Interviewer: The target is the Cyclophilin TM1367-like domain-containing protein: MKIRIKFPIGSIEGELNDSDTAKAIYESLPIKARANTWGKEIYFGIPVFKDEENAEAIVNLGDIGYWPPGHALCLFFGPTPVSKGNEIRPASPVNIVGKFNVDLNLLEKVTDGMDITIEKA

The starting nanobody, numbered sequentially, is: EVQLLESGGGEVQPGGSLRLSCAASGFTGDYEWESWYRQAPGKQREWVSTIYISGKTYYAESVKGRFTISRDNAKNTLYLQMSSLRAEDTAVYYCAKSVAFTTGGTIEVMDYWGQGTLVTVKP

Structure prediction before any mutation:
């Protein structure tokens, strides 16, 4: 399921997988929210309420995660404040719901409170 | 307007207890959830705990078993009961409220933050 992630400063393309969490996210689009940064992670709250679904404690570059405690969509593009070495570690396990095209020049310019829109592509 | 006001911070000895409060007022949306975050000097803000409107709770691993989040719906007040406090718990604690609502077929999520209350656990 193709998606577009839009910021005032540019957009990136992604694809949601076929998990139940990913389907629920896709059906809730379009969503407007405000970005939060945490190390090399961008996250924002979404109105999707899912428990863990094969959740992972360590994720990969370009993973889209869903974080149950914050009801948040997460974009991972590098280590977080709790990562060990070069691993990418969320605050707690996340459901992997897809992948996005990592554009570091864009993603490293995202600041807290920046407008973000997620839409079907 | 949603307004959030934290209170209950202060100085405590290691092993001590504090209860933080967050009084909320203003608009509620179709969906909402409330959290505590904290920020220690020189660090990024970190998540502490969340409570859903359903009553389901989540805790960061570093505070599990020591902190309890709760809500008094009649007073529209969020609480964080902190016990067995440690030096690493020293931080400014923020309450946060997220609200989702639909405008013109688009779901919009807004985040609201309090100004914070300082908790200092003496060395």
């Amino acid at each position: 399921m193709k998606i577009r992630i839009k910021f005032p400063i540019g957009s990136i393309e992604g694809e949601l997988n076929d998990s139940d969490t990913a389907k629920a996210i896709y059906e809730s689009l379009p969503i407007k929210a405000r970005a939060n940064t945490w190390g090399k992670e961008i996250y924002f709250g979404i109105p999707v309420f899912k428990d863990e679904e094969n959740a992972e404690a360590i994720v990969n570059l370009g993973d889209i995660g869903y974080w149950p405690p914050g009801h948040a969509l997460c974009l991972f593009f590098g280590p977080t404040p709790v990562s060990k070495g070069n691993e990418i570690r969320p605050a707690s396990p996340v459901n992997i719901v897809g992948k996005f095209n990592v554009d570091l020049n864009l993603l490293e310019k995202v600041t807290d409170g920046m407008d973000i829109t997620i839409e079907k592509a | 307007e949603v307004q959030l006001l934290e209170s209950g911070g202060g100085e405590v000895q290691p092993g001590g207890s504090l209860r933080l409060s967050c009084a909320a007022s203003g608009f509620t949306g179709d969906y909402e959830w409330e959290s505590w975050y904290r920020q220690a000097p020189g660090k990024q803000r970190e998540w502490v705990s969340t409570i859903y409107i359903s009553g389901k709770t989540y805790y960061a691993e570093s505070v599990k078993g020591r902190f309890t989040i709760s809500r008094d719906n009649a007073k529209n007040t969020l609480y964080l009961q902190m016990s067995s406090l440690r030096a690493e718990d020293t931080a400014v604690y923020y309450c946060a409220k997220s609200v989702a609502f639909t405008t013109g077929g688009t779901i919009e999520v807004m985040d609201y933050w309090g100004q914070g209350t300082l908790v200092t656990v003496k060395p």

Designer: All structures here are modelled, and their effects on binding are predicted rather than measured.

Interviewer: What do the binder replacements Y52H and Y58L do?

Designer: They greatly reduce predicted binding. In CDR2, Y52 hydrogen-bonds to the target's H71 and P68 backbone, while Y58 bonds to target D51 and rests on P69. Histidine is shorter and leucine lacks a hydroxyl, but no reliable pose emerges to show which matters.

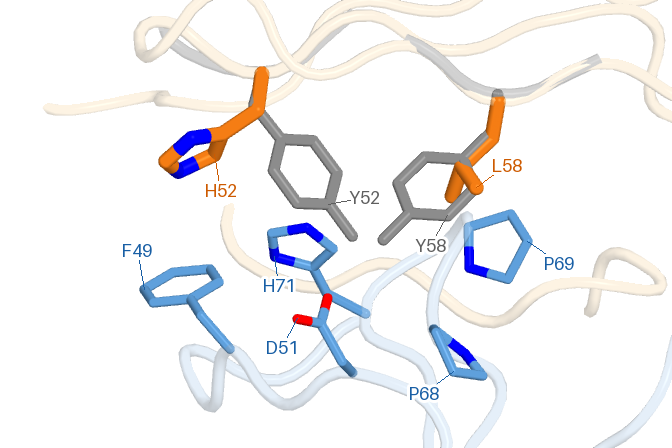
Y52H and Y58L overlaid on the earlier pose near target D51, P69 and H71, with old side chains gray, new ones orange and target residues blue. Here and below, any dashes link polar atoms that lie close in one sampled model; the description keeps to bonds found in a majority of the models.

Interviewer: And Y52I alone?

Designer: Predicted binding is sharply reduced, and the variant cannot be placed with confidence. Isoleucine's side chain cannot reproduce tyrosine's hydrogen bonds to target P68 and H71, which may be the cost.

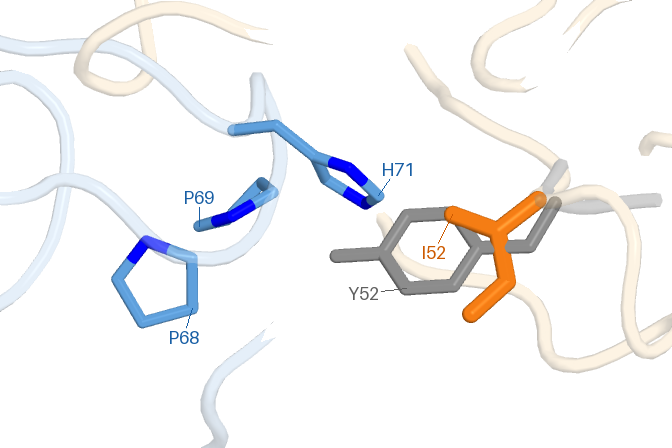
Y52I overlaid on the earlier pose beside target P68, P69 and H71.

Interviewer: What about Y52R?

Designer: It too greatly reduces predicted binding, so the starting design remains the current lead. Arginine can donate hydrogen bonds, but lacks the ring that lies against target H71. Its own contacts are uncertain.

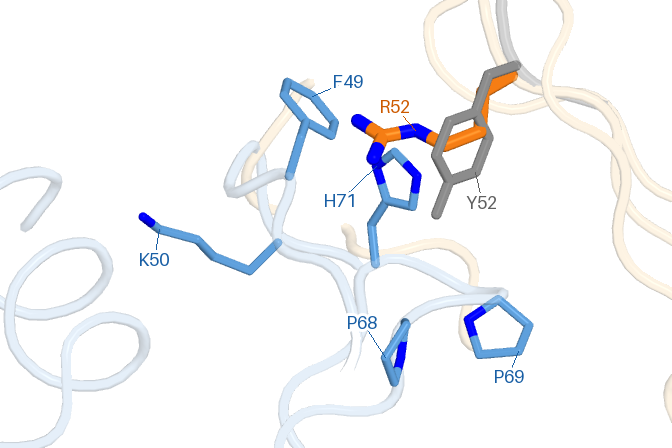
Y52R overlaid on the earlier pose near target K50, P68 and H71.

Interviewer: How does W33S fare?

Designer: Predicted binding is improved, making this variant the current lead. The CDR1 tryptophan lies against target G45, F49 and H71 and bonds to the G70 backbone; serine instead bonds to the P69 backbone. Binder W47 gains contact with target S92, and binder V109 with I46, although binder T50 loses a hydrogen bond. Removing bulk may let the surfaces settle together.

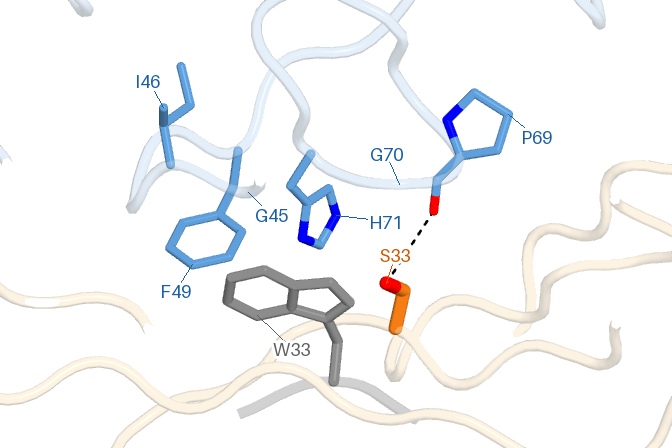
W33S beside target F49, P69, G70 and H71.

Interviewer: With S33 in place, what comes of E32N and T106E?

Designer: A large reduction in predicted binding, with no dependable pose. Binder E32, against target F49 and H71, loses its charge, while T106, grazing target P30 through K32, acquires one. Either could be responsible.

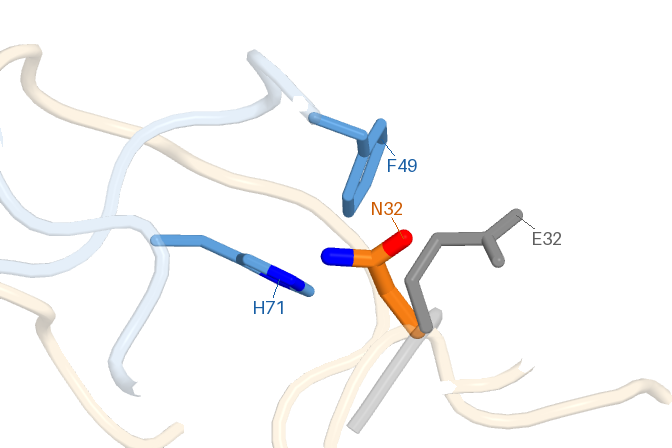
E32N overlaid on the earlier pose beside target F49 and H71.

Interviewer: And Y58R with E108D?

Designer: Predicted binding is strongly reduced. The binder gives up a ring against target P69, and aspartate may be too short to keep E108's salt bridge with target R34. The variant's placement is too uncertain to check this.

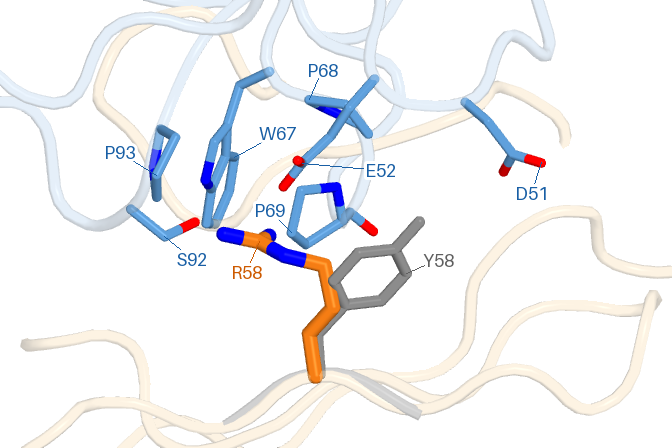
Y58R overlaid on the earlier pose near target D51, E52 and P69.

Interviewer: What happens with S35V and T106M?

Designer: The pair greatly reduces predicted binding and leaves the pose unresolved. Both replacements trade a small hydroxyl-bearing side chain for a hydrophobic one. Yet binder S35 only brushes target P69, and T106 is similarly peripheral, so the contacts explain little.

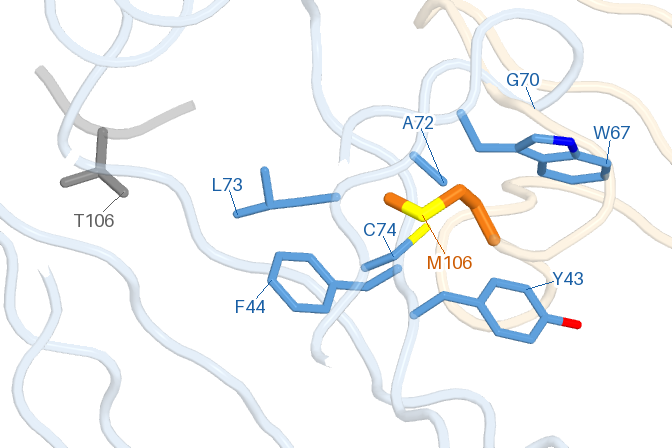
T106M overlaid on the earlier pose with target Y43, F44 and W67.

Interviewer: How about I107F and E108A in CDR3?

Designer: Predicted binding is reduced, and the binder shifts. Phenylalanine lies against target I46 and P47 and keeps isoleucine's backbone pairing with K32, but not with P30. Alanine forfeits the salt bridge to target R34, and binder V109 loses its backbone bond to K32. The added packing seems not to repay the looser hold on this strand.

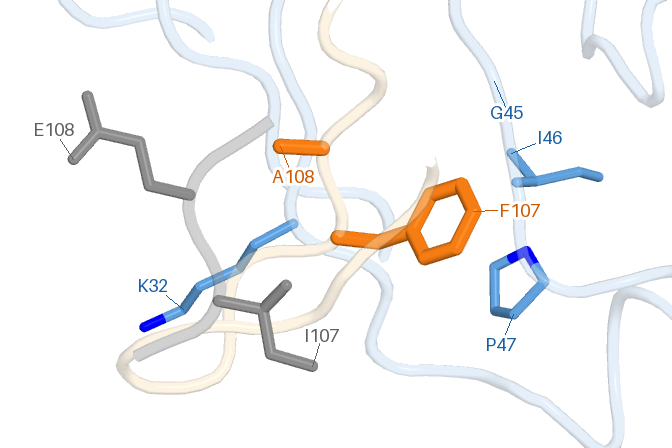
I107F and E108A near target K32, I46 and P47, with the old binder overlaid on the new pose.

Interviewer: What do Y58I and D111I give?

Designer: Much reduced predicted binding. Binder I58 still meets target P69, and position 111 only skims the target before and after. Losing a ring or a charge may matter, but the contacts don't account for so large a drop.

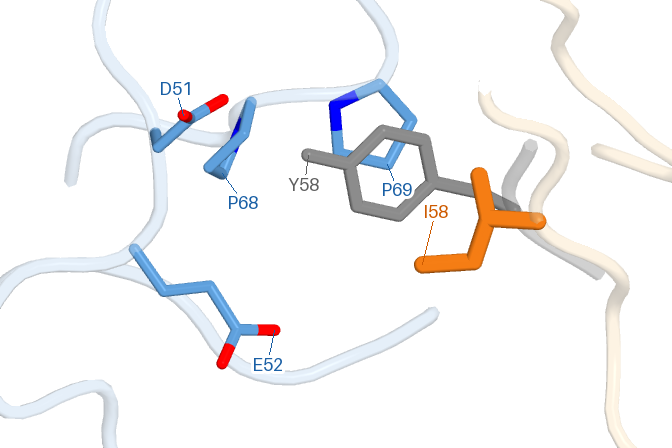
Y58I beside target D51, E52, P68 and P69.

Interviewer: And T106I by itself?

Designer: Predicted binding is greatly reduced, with no trustworthy pose. Since the threonine hardly reaches target P30 through K32, its small size or polarity may instead support the loop's shape.

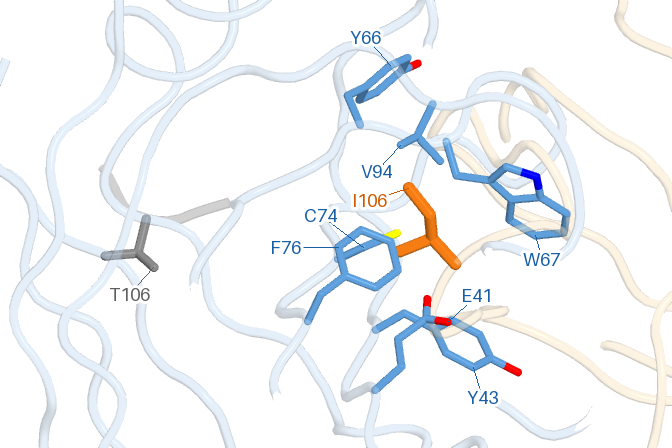
T106I overlaid on the earlier pose with target Y43, Y66 and W67.

Interviewer: What is the effect of A100G with I107T?

Designer: This variant reduces predicted binding. Glycine loses alanine's faint contact with target P47. Threonine bonds to the target's R34 and G45 backbones and touches A33, but abandons isoleucine's packing on P47 and pairing with P30 and K32. The original alignment appears preferable.

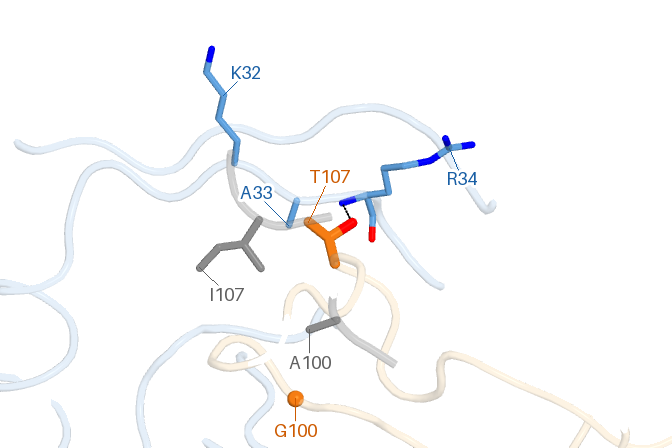
I107T and A100G with target K32, A33 and R34, the old binder overlaid on the new pose.

Interviewer: And T50Y with Y58M?

Designer: Predicted binding is steeply reduced. Both original residues rest against target P69. Tyrosine at 50 might crowd it, and methionine offers no flat ring, but without a credible pose both ideas are conjecture.

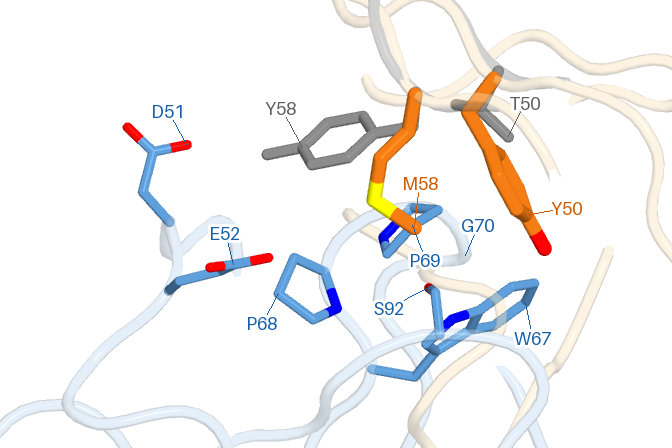
Y58M and T50Y overlaid on the earlier pose near target W67, P68 and P69.

Interviewer: What about Y52R together with I53R?

Designer: Predicted binding is improved, and both join S33 in the current lead. The pose shifts, with R52 trading tyrosine's packing for a salt bridge to target D51 and a bond to the K50 backbone, while keeping the P68 bond. Binder R53, like the isoleucine before it, makes no lasting contact. Because Y52R alone fares badly in the starting design, its benefit probably depends on S33, R53 or both.

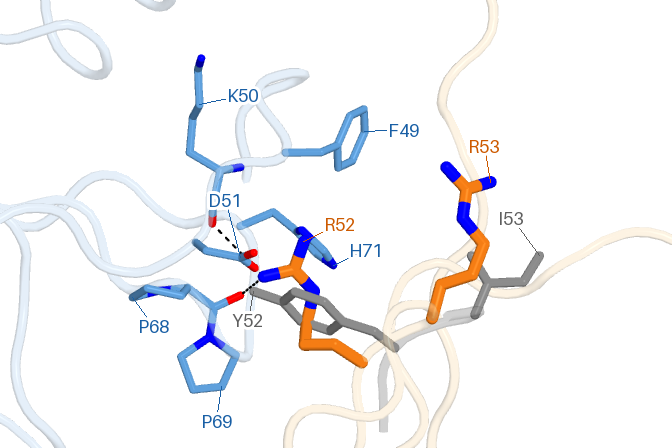
Y52R and I53R with target K50, D51 and P68.

Interviewer: From there, how do S33V and V109Y fare?

Designer: They sharply reduce predicted binding, and no convincing pose remains. Valine removes the hydroxyl with which S33 can bond to target H71 and the P69 backbone. Tyrosine may also overfill V109's place against target Y43, F44 and G70.

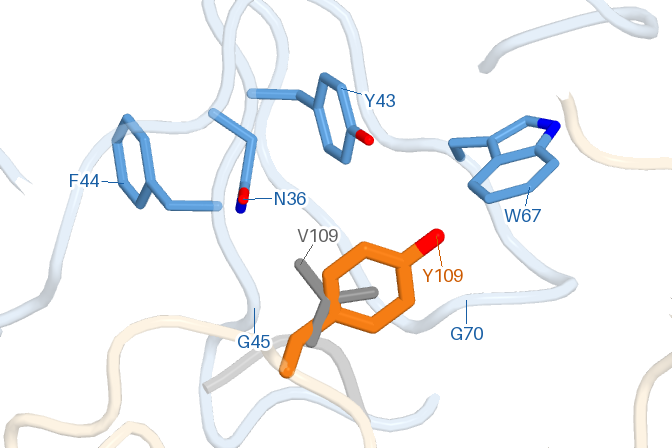
V109Y among target Y43, F44, W67 and G70.

Interviewer: And E32D with M110I?

Designer: This pair improves predicted binding and is carried into the current lead. Binder D32 keeps contact with target F49 and adds a backbone hydrogen bond to H71, while I110 loses methionine's slight contact with target P69 and G70. As the pose adjusts, binder Q44 engages target W38 and G39, and binder Y58 bonds to E52. The gain may come from this repositioning, though neither replacement can be credited alone.

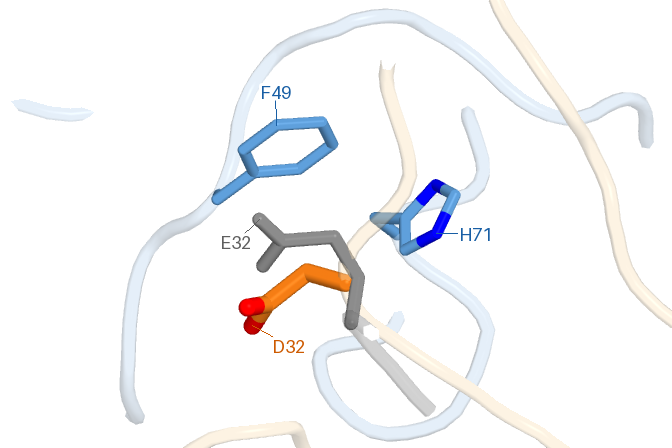
E32D beside target F49 and H71.

Interviewer: What follows from D32W and R52E?

Designer: Predicted binding is greatly reduced. Tryptophan spreads across target I46, P47, F49 and H71, and glutamate bonds to H71. However, arginine's salt bridge to target D51 disappears, as does binder S33's bond to P69. Reversing the charge near an acidic loop plausibly contributes.

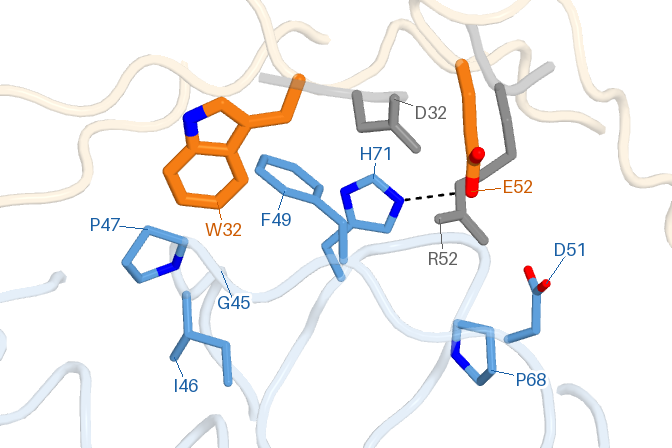
R52E and D32W near target P47, F49, D51 and H71.

Interviewer: And Y58I with I107W?

Designer: The variant's predicted binding is much reduced. Tryptophan adds contact with target I31 and backbone pairing with P30. Isoleucine keeps target P69 but loses tyrosine's bond to E52, and binder K56's salt bridge to E52 also goes. Those losses may outweigh the extra packing.

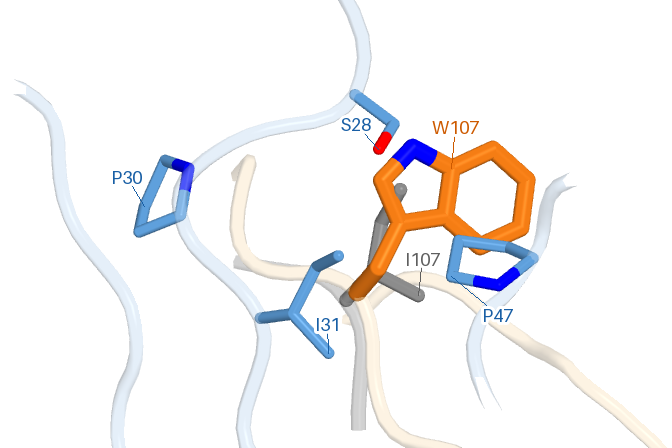
I107W beside target S28, P30, I31 and P47.

Interviewer: Which design comes out best overall?

Designer: The one carrying E32D, W33S, Y52R, I53R and M110I, with a confidently modelled interface and predicted binding greatly improved over the start: EVQLLESGGGEVQPGGSLRLSCAASGFTGDYDSESWYRQAPGKQREWVSTIRRSGKTYYAESVKGRFTISRDNAKNTLYLQMSSLRAEDTAVYYCAKSVAFTTGGTIEVIDYWGQGTLVTVKP

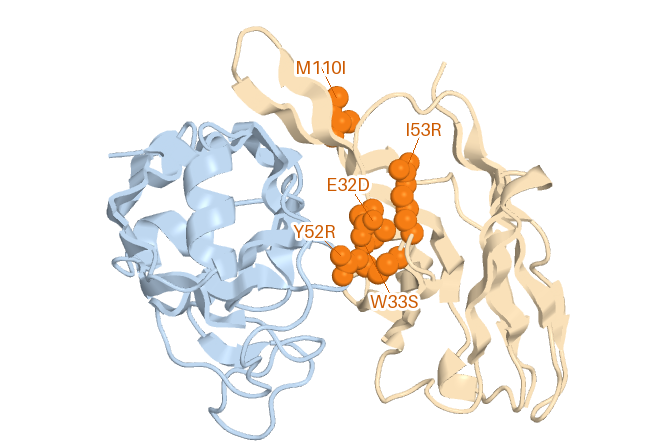
The final complex, with the target pale blue, the binder pale orange and side chains differing from the start as orange spheres.

Interviewer: What does this target want from a binder?

Designer: The predictions favor positive charge facing its acidic loop, with binder R52 against target D51 and binder K56 against E52, though R52 succeeds only alongside S33 and R53. Around target P69, they favor small polar side chains at binder 33 and 50, and aromatic rings at 47 and 58. Binder D32 meets target F49, and framework Q44 holds the stretch around target W38.

In CDR3, they favor medium-sized hydrophobic residues at 107 and 109, pairing backbones with target K32, and glutamate at 108 reaching target R34. They argue against replacing binder T106 or Y58, although the evidence for Y58 comes only from paired replacements, and against adding aromatic bulk at the expense of existing hydrogen bonds and salt bridges.